Antibody variants against an FeS cluster biogenesis domain-containing protein

The target is an FeS cluster biogenesis domain-containing protein from Paenibacillus: MYIHLTDAAAERLSSYDLAEGERFRLVYDAEGCGCAVSGVAALWLTNAPESDEREAQTNVGNVSIAYLQRHEVFFEDRLRLDYNPERRAFRLSSNGQIYGNGIDVIDRRAALRTPADAPR

The starting antibody Fv, with heavy (H:) and light (L:) chains each numbered sequentially, is: VH: EVQLVQSGAEVKKPGSSVKVSCKASGGSFSNYLYSWVRQAPGQGLEWMGVILPDLGVINYAQKFQGRVTITADESTSTAYMELSSLRSEDTAVYYCARFQKVRNTFSYLAYWGQGTLVTVSS VL: NFMLTQPHSVSESPGKTVTISCTRSSGSITSHRIQWYQQRPGSAPTTVIYDSSNRPSGVPDRFSGSIDSSSNSASLTISGLKTEDEADYYCQSRIIAPLGVVFGGGTKLTVL

Predicted starting complex, target first:
């Protein structure tokens, strides 16, 4: 998976102060009881490793985005991630389709902070 | 060589339910996206919902929300669609279909079952 | 929530070219990839165009798909029209998030 970050997207993601073990993850979020819309593209901020986690290739060296191998089937192999500072939201797309226009970073760290409490 | 074989035609009374099966053969089952599509006599194709068994992803068309239930049994490679509170306008051919993967993502409905006629009459 | 609108019917003579339109009611036609299906009477649909302009193996190159952003529409074009092309044709938009499918209303093609 390759993700091209616009300058705005790279700047926004770089503004987060990530601790060791924290990362951004692109997910196809299928959580919920089936009364919510099943399956949306989302960006998670997480510190919980997954066995099928992989790193996406990007055009910037200072921003890392992970994804799950099991979700790869929902995404094309070449993606673009943009950020609108006025709306404070990301847009994920490819050539010929849009995955989402109002993507926020969702913080998933709070329940999984135990490893971050360990001495350095 | 993927084949989808559906259960036989059914005649139902208004207010009852119908459950149509779709058995997949000739390849993997659980890692593909399956869609249910119906067609009333002389009418167009109407999407009802989808399931990806492996990840438990399910979504229904708004028109059928609350009346349709789509499930899968991985051990028998079979998808199911159940439609409740049947009315005469639910008389249709019900298709199951599987998406093709192109460049590792779902693209088009490449494989279709033979269709199941459900007739709703008093 | 959007609809795909197709003409109810089109007709043309053998050897000629026909174009079937598929117009999106709200949002951009370019937001989702467009598929085209052919359905003959008594049969399940088969795919003639996927991802807006590609042909599956075995589909003749006289079938082509295109997108026109200015009219917010997709088009299926069939050149060198043959009598076996007489069928119903459906455009379809595949939505990834939320996962879903929208079909056009269908177009009956008659070859005179």
């Amino acid at each position: 998976m390759y993700i091209h970050l616009t300058d705005a997207a790279a700047e926004r993601l770089s503004s987060y102060d990530l601790a060791e073990g924290e990362r951004f993850r692109l997910v196809y979020d299928a959580e919920g009881c089936g009364c919510a819309v099943s399956g949306v593209a989302a960006l998670w901020l997480t510190n919980a490793p997954e066995s099928d986690e992989r790193e996406a290739q990007t055009n910037v060296g200072n921003v890392s985005i992970a994804y799950l191998q099991r979700h790869e089937v929902f995404f094309e192999d070449r993606l673009r991630l943009d950020y609108n500072p006025e709306r404070r939201a990301f847009r994920l797309s490819s050539n010929g389709q849009i995955y989402g226009n109002g993507i926020d970073v969702i913080d998933r760290r709070a329940a999984l902070r135990t490893p971050a409490d360990a001495p350095r | 060589e993927v084949q989808l074989v559906q259960s036989g035609a059914e005649v139902k009374k208004p207010g009852s339910s119908v459950k149509v099966s779709c058995k997949a053969s000739g390849g993997s089952f659980s890692n593909y996206l399956y869609s249910w599509v119906r067609q009333a006599p002389g009418q167009g194709l109407e999407w009802m919902g989808v399931i990806l068994p492996d990840l438990g992803v399910i979504n229904y068309a708004q028109k059928f929300q609350g009346r349709v239930t789509i499930t899968a049994d991985e051990s028998t490679s079979t998808a199911y669609m159940e439609l409740s509170s049947l009315r005469s306008e639910d008389t249709a051919v019900y298709y199951c279909a599987r998406f093709q993967k192109v460049r590792n993502t779902f693209s088009y409905l490449a494989y279709w079952g033979q269709g199941t006629l459900v007739t709703v009459s008093s | 929530n959007f609809m795909l609108t197709q003409p109810h019917s089109v007709s043309e003579s053998p050897g000629k070219t026909v174009t079937i339109s598929c117009t999106r009611s709200s949002g951009s036609i370019t937001s989702h990839r467009i598929q085209w299906y052919q359905q003959r009477p008594g049969s399940a649909p088969t795919t003639v165009i996927y991802d807006s302009s590609n042909r599956p193996s075995g589909v003749p190159d006289r079938f082509s798909g295109s997108i026109d952003s200015s009219s917010n529409s997709a088009s299926l074009t069939i050149s060198g029209l043959k009598t076996e092309d007489e069928a119903d044709y459906y455009c379809q938009s595949r939505i990834i998030a939320p996962l879903g499918v929208v079909f056009g209303g269908g177009t009956k093609l008659t070859v005179l």

All structures and changes in binding described here are computational predictions, not experimental observations.

The first design makes the swap H:N104H in CDR-H3, where the asparagine only grazes target E72 and V73. It scores above the start and becomes the baseline. The histidine rests against E72 and hydrogen-bonds to the backbone of target F75, while H:K101 and H:T105 lose contacts with V73. A polar ring that can both pack and hydrogen-bond probably suits the end of this target helix.

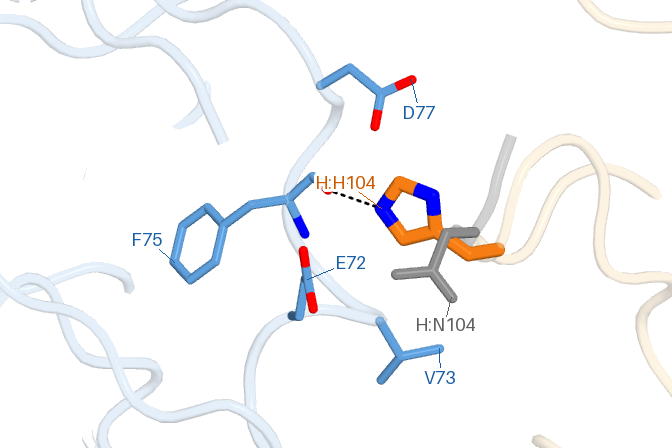
H:N104H is shown with the old side chain in gray, the new one in orange, and target E72, V73, F75 and D77 in blue. Only one of the repeated predictions is pictured each time, with dashes for its possible hydrogen bonds; the text goes by what most predictions agree on, which may be fewer bonds.

The next design combines L:S31D, L:R94F and L:L99I. L:S31 packs and pairs backbones with target I98, L:R94 hydrogen-bonds to target Q97, and L:L99 lies loosely beside target Y28, S38, G39 and F74. The combination scores far below the baseline and is dropped. It yields no reliable bound structure, so no contacts explain the loss, and no single swap can be blamed.

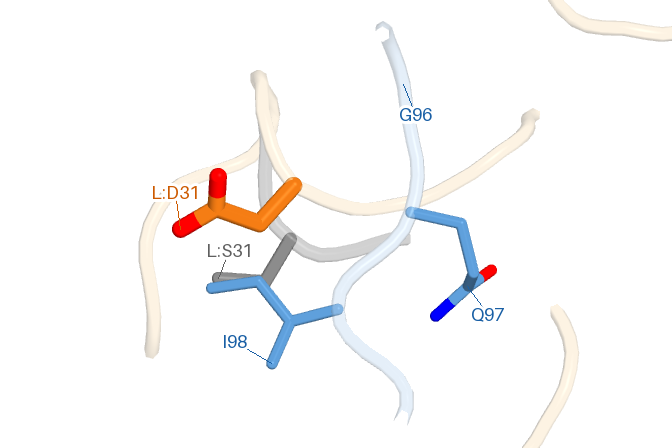
L:S31D is shown with target G96, Q97 and I98.

H:H104M is then paired with L:R33N. The histidine contacts target E72 and F75, while the CDR-L1 arginine forms a salt bridge with target E76, hydrogen-bonds to the N95 backbone and leans on Q97. Scoring far below the baseline, the pair is set aside. The antibody's placement becomes uncertain. Methionine cannot donate histidine's hydrogen bond, and asparagine may be too short to span the arginine's site, so either could contribute.

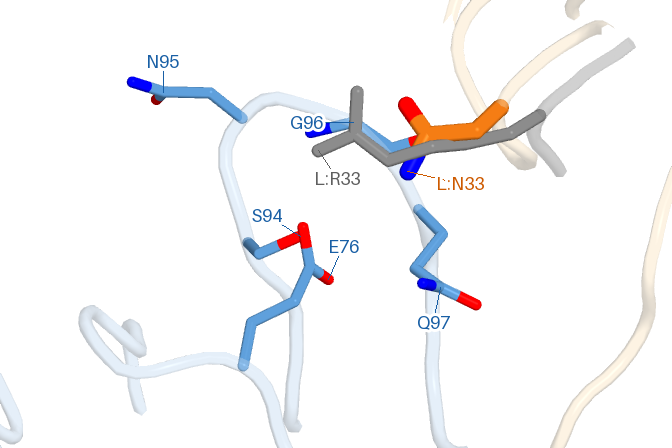
L:R33N is shown with target E76, S94, N95, G96 and Q97.

In CDR-L3, L:A97Y replaces an alanine that sits against target V40. This design scores far below the baseline, and alanine stays. No dependable arrangement of the complex emerges, but a reasonable inference is that a space suited to a methyl group cannot hold an aromatic ring.

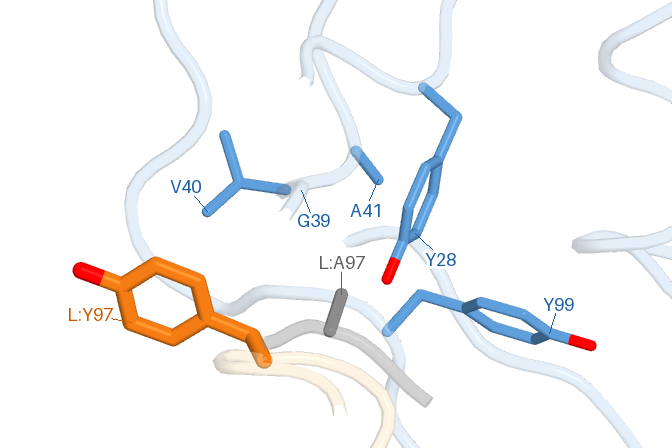
L:A97Y is shown with target Y28, G39, V40, A41 and Y99.

Another design joins L:S31D and L:L99I with L:S52N. L:S31 lies on target I98, L:L99 brushes target Y28, S38, G39 and F74, and L:S52 in CDR-L2 has no lasting contact. The result scores above the baseline, and all three swaps are carried forward. L:D31 keeps the I98 contacts and adds a hydrogen bond from its backbone to target Q97, which L:H32 now also bonds. H:K101 regains target V73. L:N52 still has no steady partner and L:I99 touches only lightly. Better seating of CDR-L1 may explain the gain, although the credit cannot be divided among the swaps.

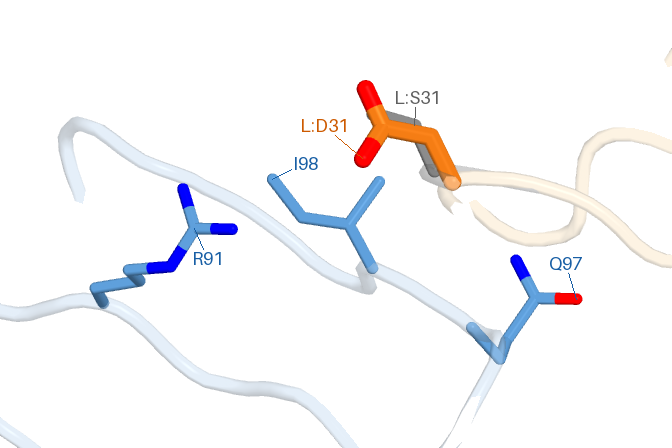
L:S31D is shown with target R91, Q97 and I98.

L:R33W and L:G100T come next. The arginine holds target E76 through a salt bridge and bonds to the N95 backbone, whereas the glycine makes no steady contact. Together they score above the baseline, and both are kept. The tryptophan hydrogen-bonds to E76, spreads over E76, N95, G96 and Q97, and pairs its backbone with that of G96. L:H32 trades its Q97 bond for a backbone bond to G96, and H:H104 reaches target D77. A broad ring with a hydrogen-bond donor plausibly covers this glycine-containing loop while still satisfying the glutamate. L:T100 has no stable target contact, though an indirect contribution remains possible.

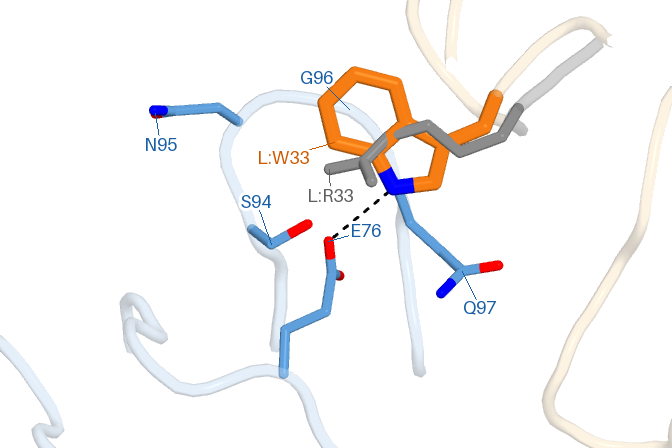
L:R33W is shown with target E76, S94, N95, G96 and Q97.

L:I96V shortens a CDR-L3 residue that nestles among target F74, Q97 and Y99 and bonds through its backbone to target Y28. The design scores about level with the baseline, which keeps isoleucine. Valine loses F74 but preserves the rest, suggesting that the extra carbon's reach matters little.

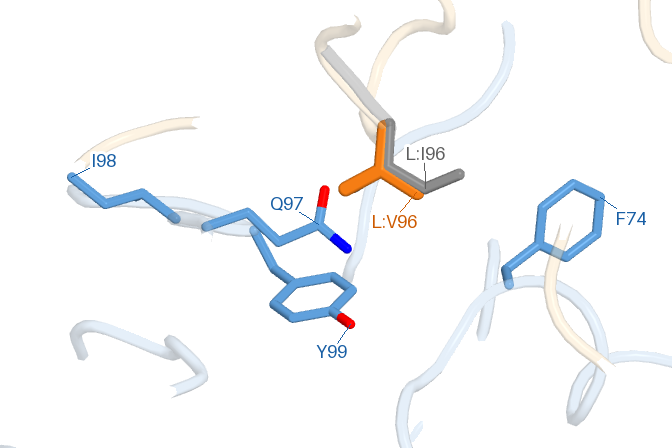
L:I96V is shown with target F74, Q97, I98 and Y99.

Two aromatic residues enter with H:N59Y and L:D31W. The CDR-H2 asparagine skims target V37 and S38, and the aspartate packs and pairs backbones with target I98. This pair scores far below the baseline and is not kept. The tyrosine lies against target Y28, S38 and G39 and bonds to the G39 backbone, while the tryptophan retains I98 and adds target R91. H:V57 loses Y28. These contacts do not readily explain so large a fall, though crowding or the loss of a negative charge near R91 might contribute.

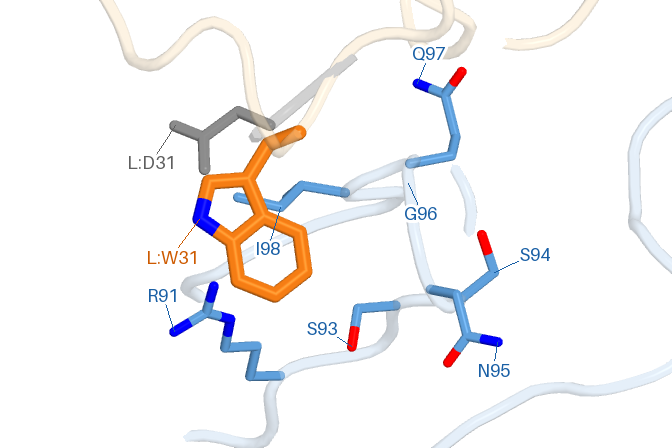
L:D31W is shown with target R91, S93, S94, N95, G96, Q97 and I98.

The following design carries H:V57L, L:D31I and L:P98H. The valine rests on target Y28, the aspartate on target I98, and the proline just reaches target Y28, S38 and G39. It scores far below the baseline, which stands. With no trustworthy model of the complex, the cause is open. Removing proline could loosen CDR-L3, and isoleucine takes away the charge at L:31, but none of the swaps is isolated.

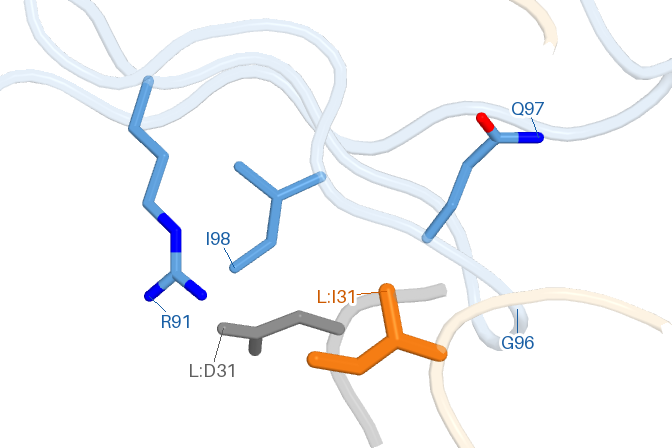
L:D31I is shown with target R91, G96, Q97 and I98.

H:H104K, L:R94S and L:I96N are tried together. The histidine engages target E72, F75 and D77, the arginine now only grazes target Q97, and the isoleucine contacts target Y28, F74, Q97 and Y99. The design scores roughly even with the baseline and is not adopted. Lysine keeps only the packing against D77, and serine remains marginal. L:N96 gives up packing against F74 but hydrogen-bonds to its backbone and to Q97. Elsewhere, H:R103 gains a salt bridge with target E76, and H:V57 shifts from Y28 to F74. The new polar contacts may offset those lost.

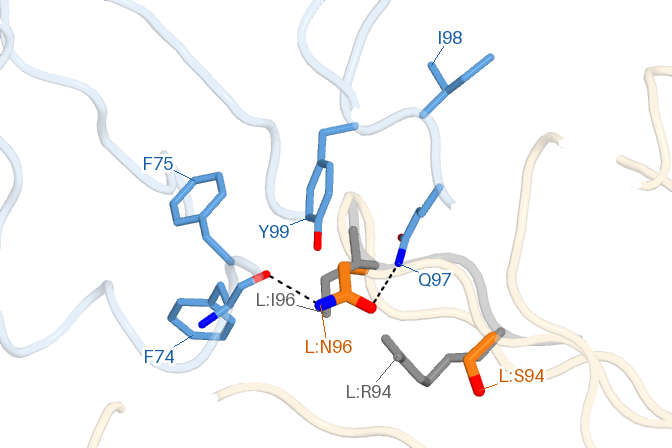
L:I96N and L:R94S are shown with target F74, F75, Q97, I98 and Y99.

L:I99V trims a side chain that, in the current baseline, leans on target F74. It scores neither clearly above nor below, so isoleucine remains. Valine has only glancing contact with target Y28, S38 and F74, while H:F106 picks up F74, H:L55 meets target H71 and H:N59 bonds to the S38 backbone. The heavy chain appears to compensate for the smaller residue.

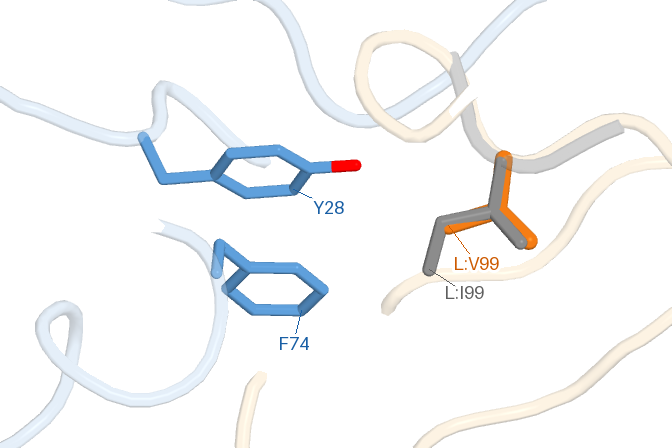
L:I99V is shown with target Y28 and F74.

Next door, L:P98Y replaces the proline that lightly touches target Y28, S38 and G39. The swap scores below the baseline and is discarded. Tyrosine lies along target S38, G39 and V40 and makes a backbone bond with G39, but H:V57 loses Y28 and H:H104 loses target E72. The added contact may not repay the cost of fitting a large ring and giving up proline's restraint on the loop.

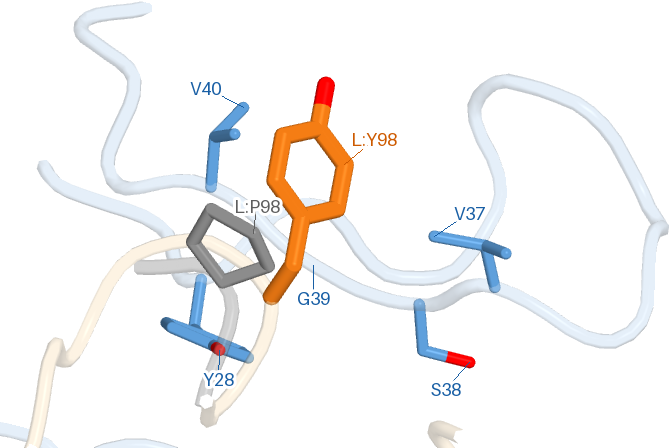
L:P98Y is shown with target Y28, V37, S38, G39 and V40.

In CDR-H2, H:V57I enlarges the valine resting on target Y28. The design scores on a par with the baseline, and valine is retained. Isoleucine keeps Y28 and also reaches target A30 and F74, so additional hydrophobic contact here seems to bring little predicted benefit.

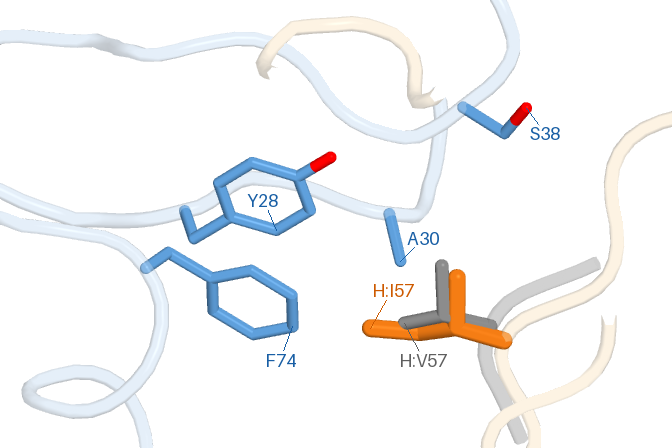
H:V57I is shown with target Y28, A30, S38 and F74.

L:R94F is now made alone, replacing the arginine that grazes target Q97. It scores above the baseline and is carried forward. The phenylalanine hydrogen-bonds to Q97 through its backbone. H:N59 gains a bond to the target S38 backbone and H:R103 a salt bridge with target E76, while H:V57 loses target Y28 and H:H104 loses target E72. The ring itself makes no clear target contact, so it probably acts by adjusting how the loops sit. The same swap accompanies L:S31D and L:L99I in the second design, which scores far below its baseline but lacks L:S52N, L:R33W and L:G100T. Its effect therefore seems to depend on the surrounding sequence.

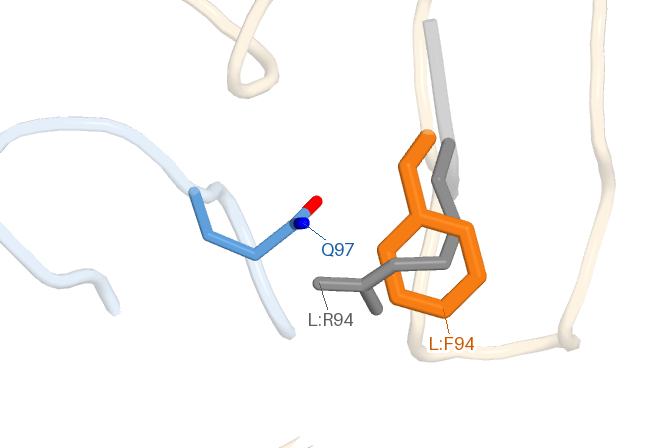
L:R94F is shown with target Q97.

H:R103D reverses the charge of a CDR-H3 residue that forms a salt bridge with target E76 and pairs backbones with target D77. The design scores about the same as the baseline, which keeps arginine. Aspartate scarcely reaches D77, and H:N59 and L:H32 also lose contacts, while H:H104 regains target E72 and a hydrogen bond to D77. The contacts do not fully explain this tolerance, but the salt bridge appears dispensable.

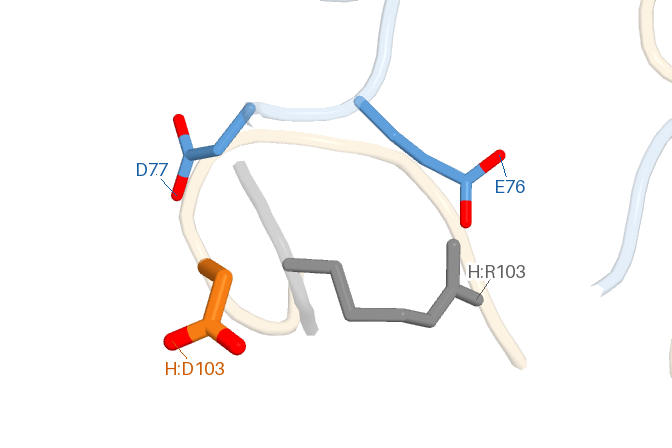
H:R103D is shown with target E76 and D77.

L:I95V shortens a CDR-L3 residue in only faint contact with target Q97. It scores level with the baseline, or nearly so, and is not taken up. Valine touches Q97 just as lightly, consistent with a peripheral side chain.

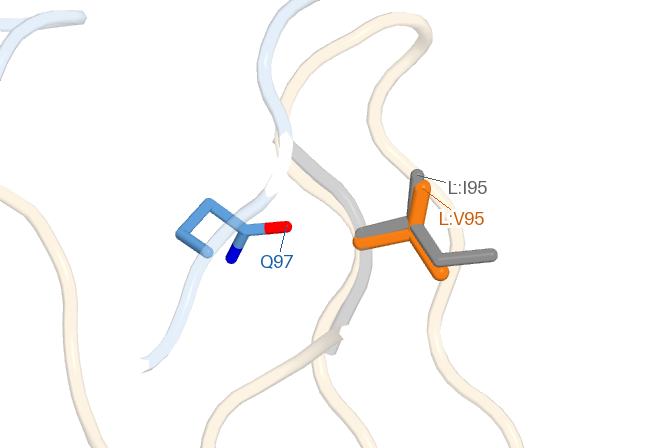
L:I95V is shown with target Q97.

The best design overall is the baseline established by L:R94F, which also carries H:N104H, L:S31D, L:R33W, L:S52N, L:L99I and L:G100T. It scores far above the start, and its interface is predicted with confidence.

Its sequence is: VH: EVQLVQSGAEVKKPGSSVKVSCKASGGSFSNYLYSWVRQAPGQGLEWMGVILPDLGVINYAQKFQGRVTITADESTSTAYMELSSLRSEDTAVYYCARFQKVRHTFSYLAYWGQGTLVTVSS VL: NFMLTQPHSVSESPGKTVTISCTRSSGSITDHWIQWYQQRPGSAPTTVIYDNSNRPSGVPDRFSGSIDSSSNSASLTISGLKTEDEADYYCQSFIIAPITVVFGGGTKLTVL

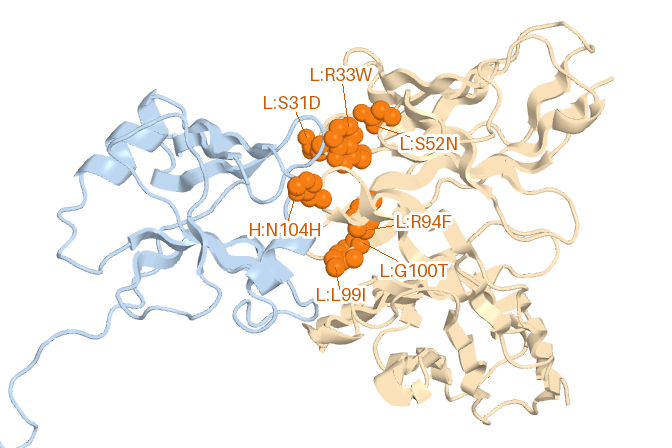
The whole final complex is shown with the target in pale blue, the binder in pale orange and the side chains that differ from the start as orange spheres.

The predictions favor a binder that follows the target's N95 to Y99 loop closely, with backbone hydrogen bonds from L:D31, L:H32, L:W33 and L:F94. At L:33 they favor a broad side chain that can also donate a hydrogen bond to target E76, and at L:31 a small polar one, although both preferences come from combined swaps. Phenylalanine helps at L:94 once the other light-chain swaps are present. On the target helix, F74 is met by the aliphatic H:L52, H:L55, L:I96 and L:I99, and V73 by H:K101, H:T105 and H:F106. Nearby, histidine is favored over asparagine at H:104.

The predictions tolerate valine at L:95, L:96 or L:99, isoleucine at H:57 and even charge reversal at H:103, without rewarding any of them. They favor keeping the compact alanine and proline at L:97 and L:98, beside target V37 to V40. Bulky aromatic residues facing that stretch, and large hydrophobic residues at L:31, are best avoided: every design containing one scores below its baseline, even when the modelled side chain touches more of the target.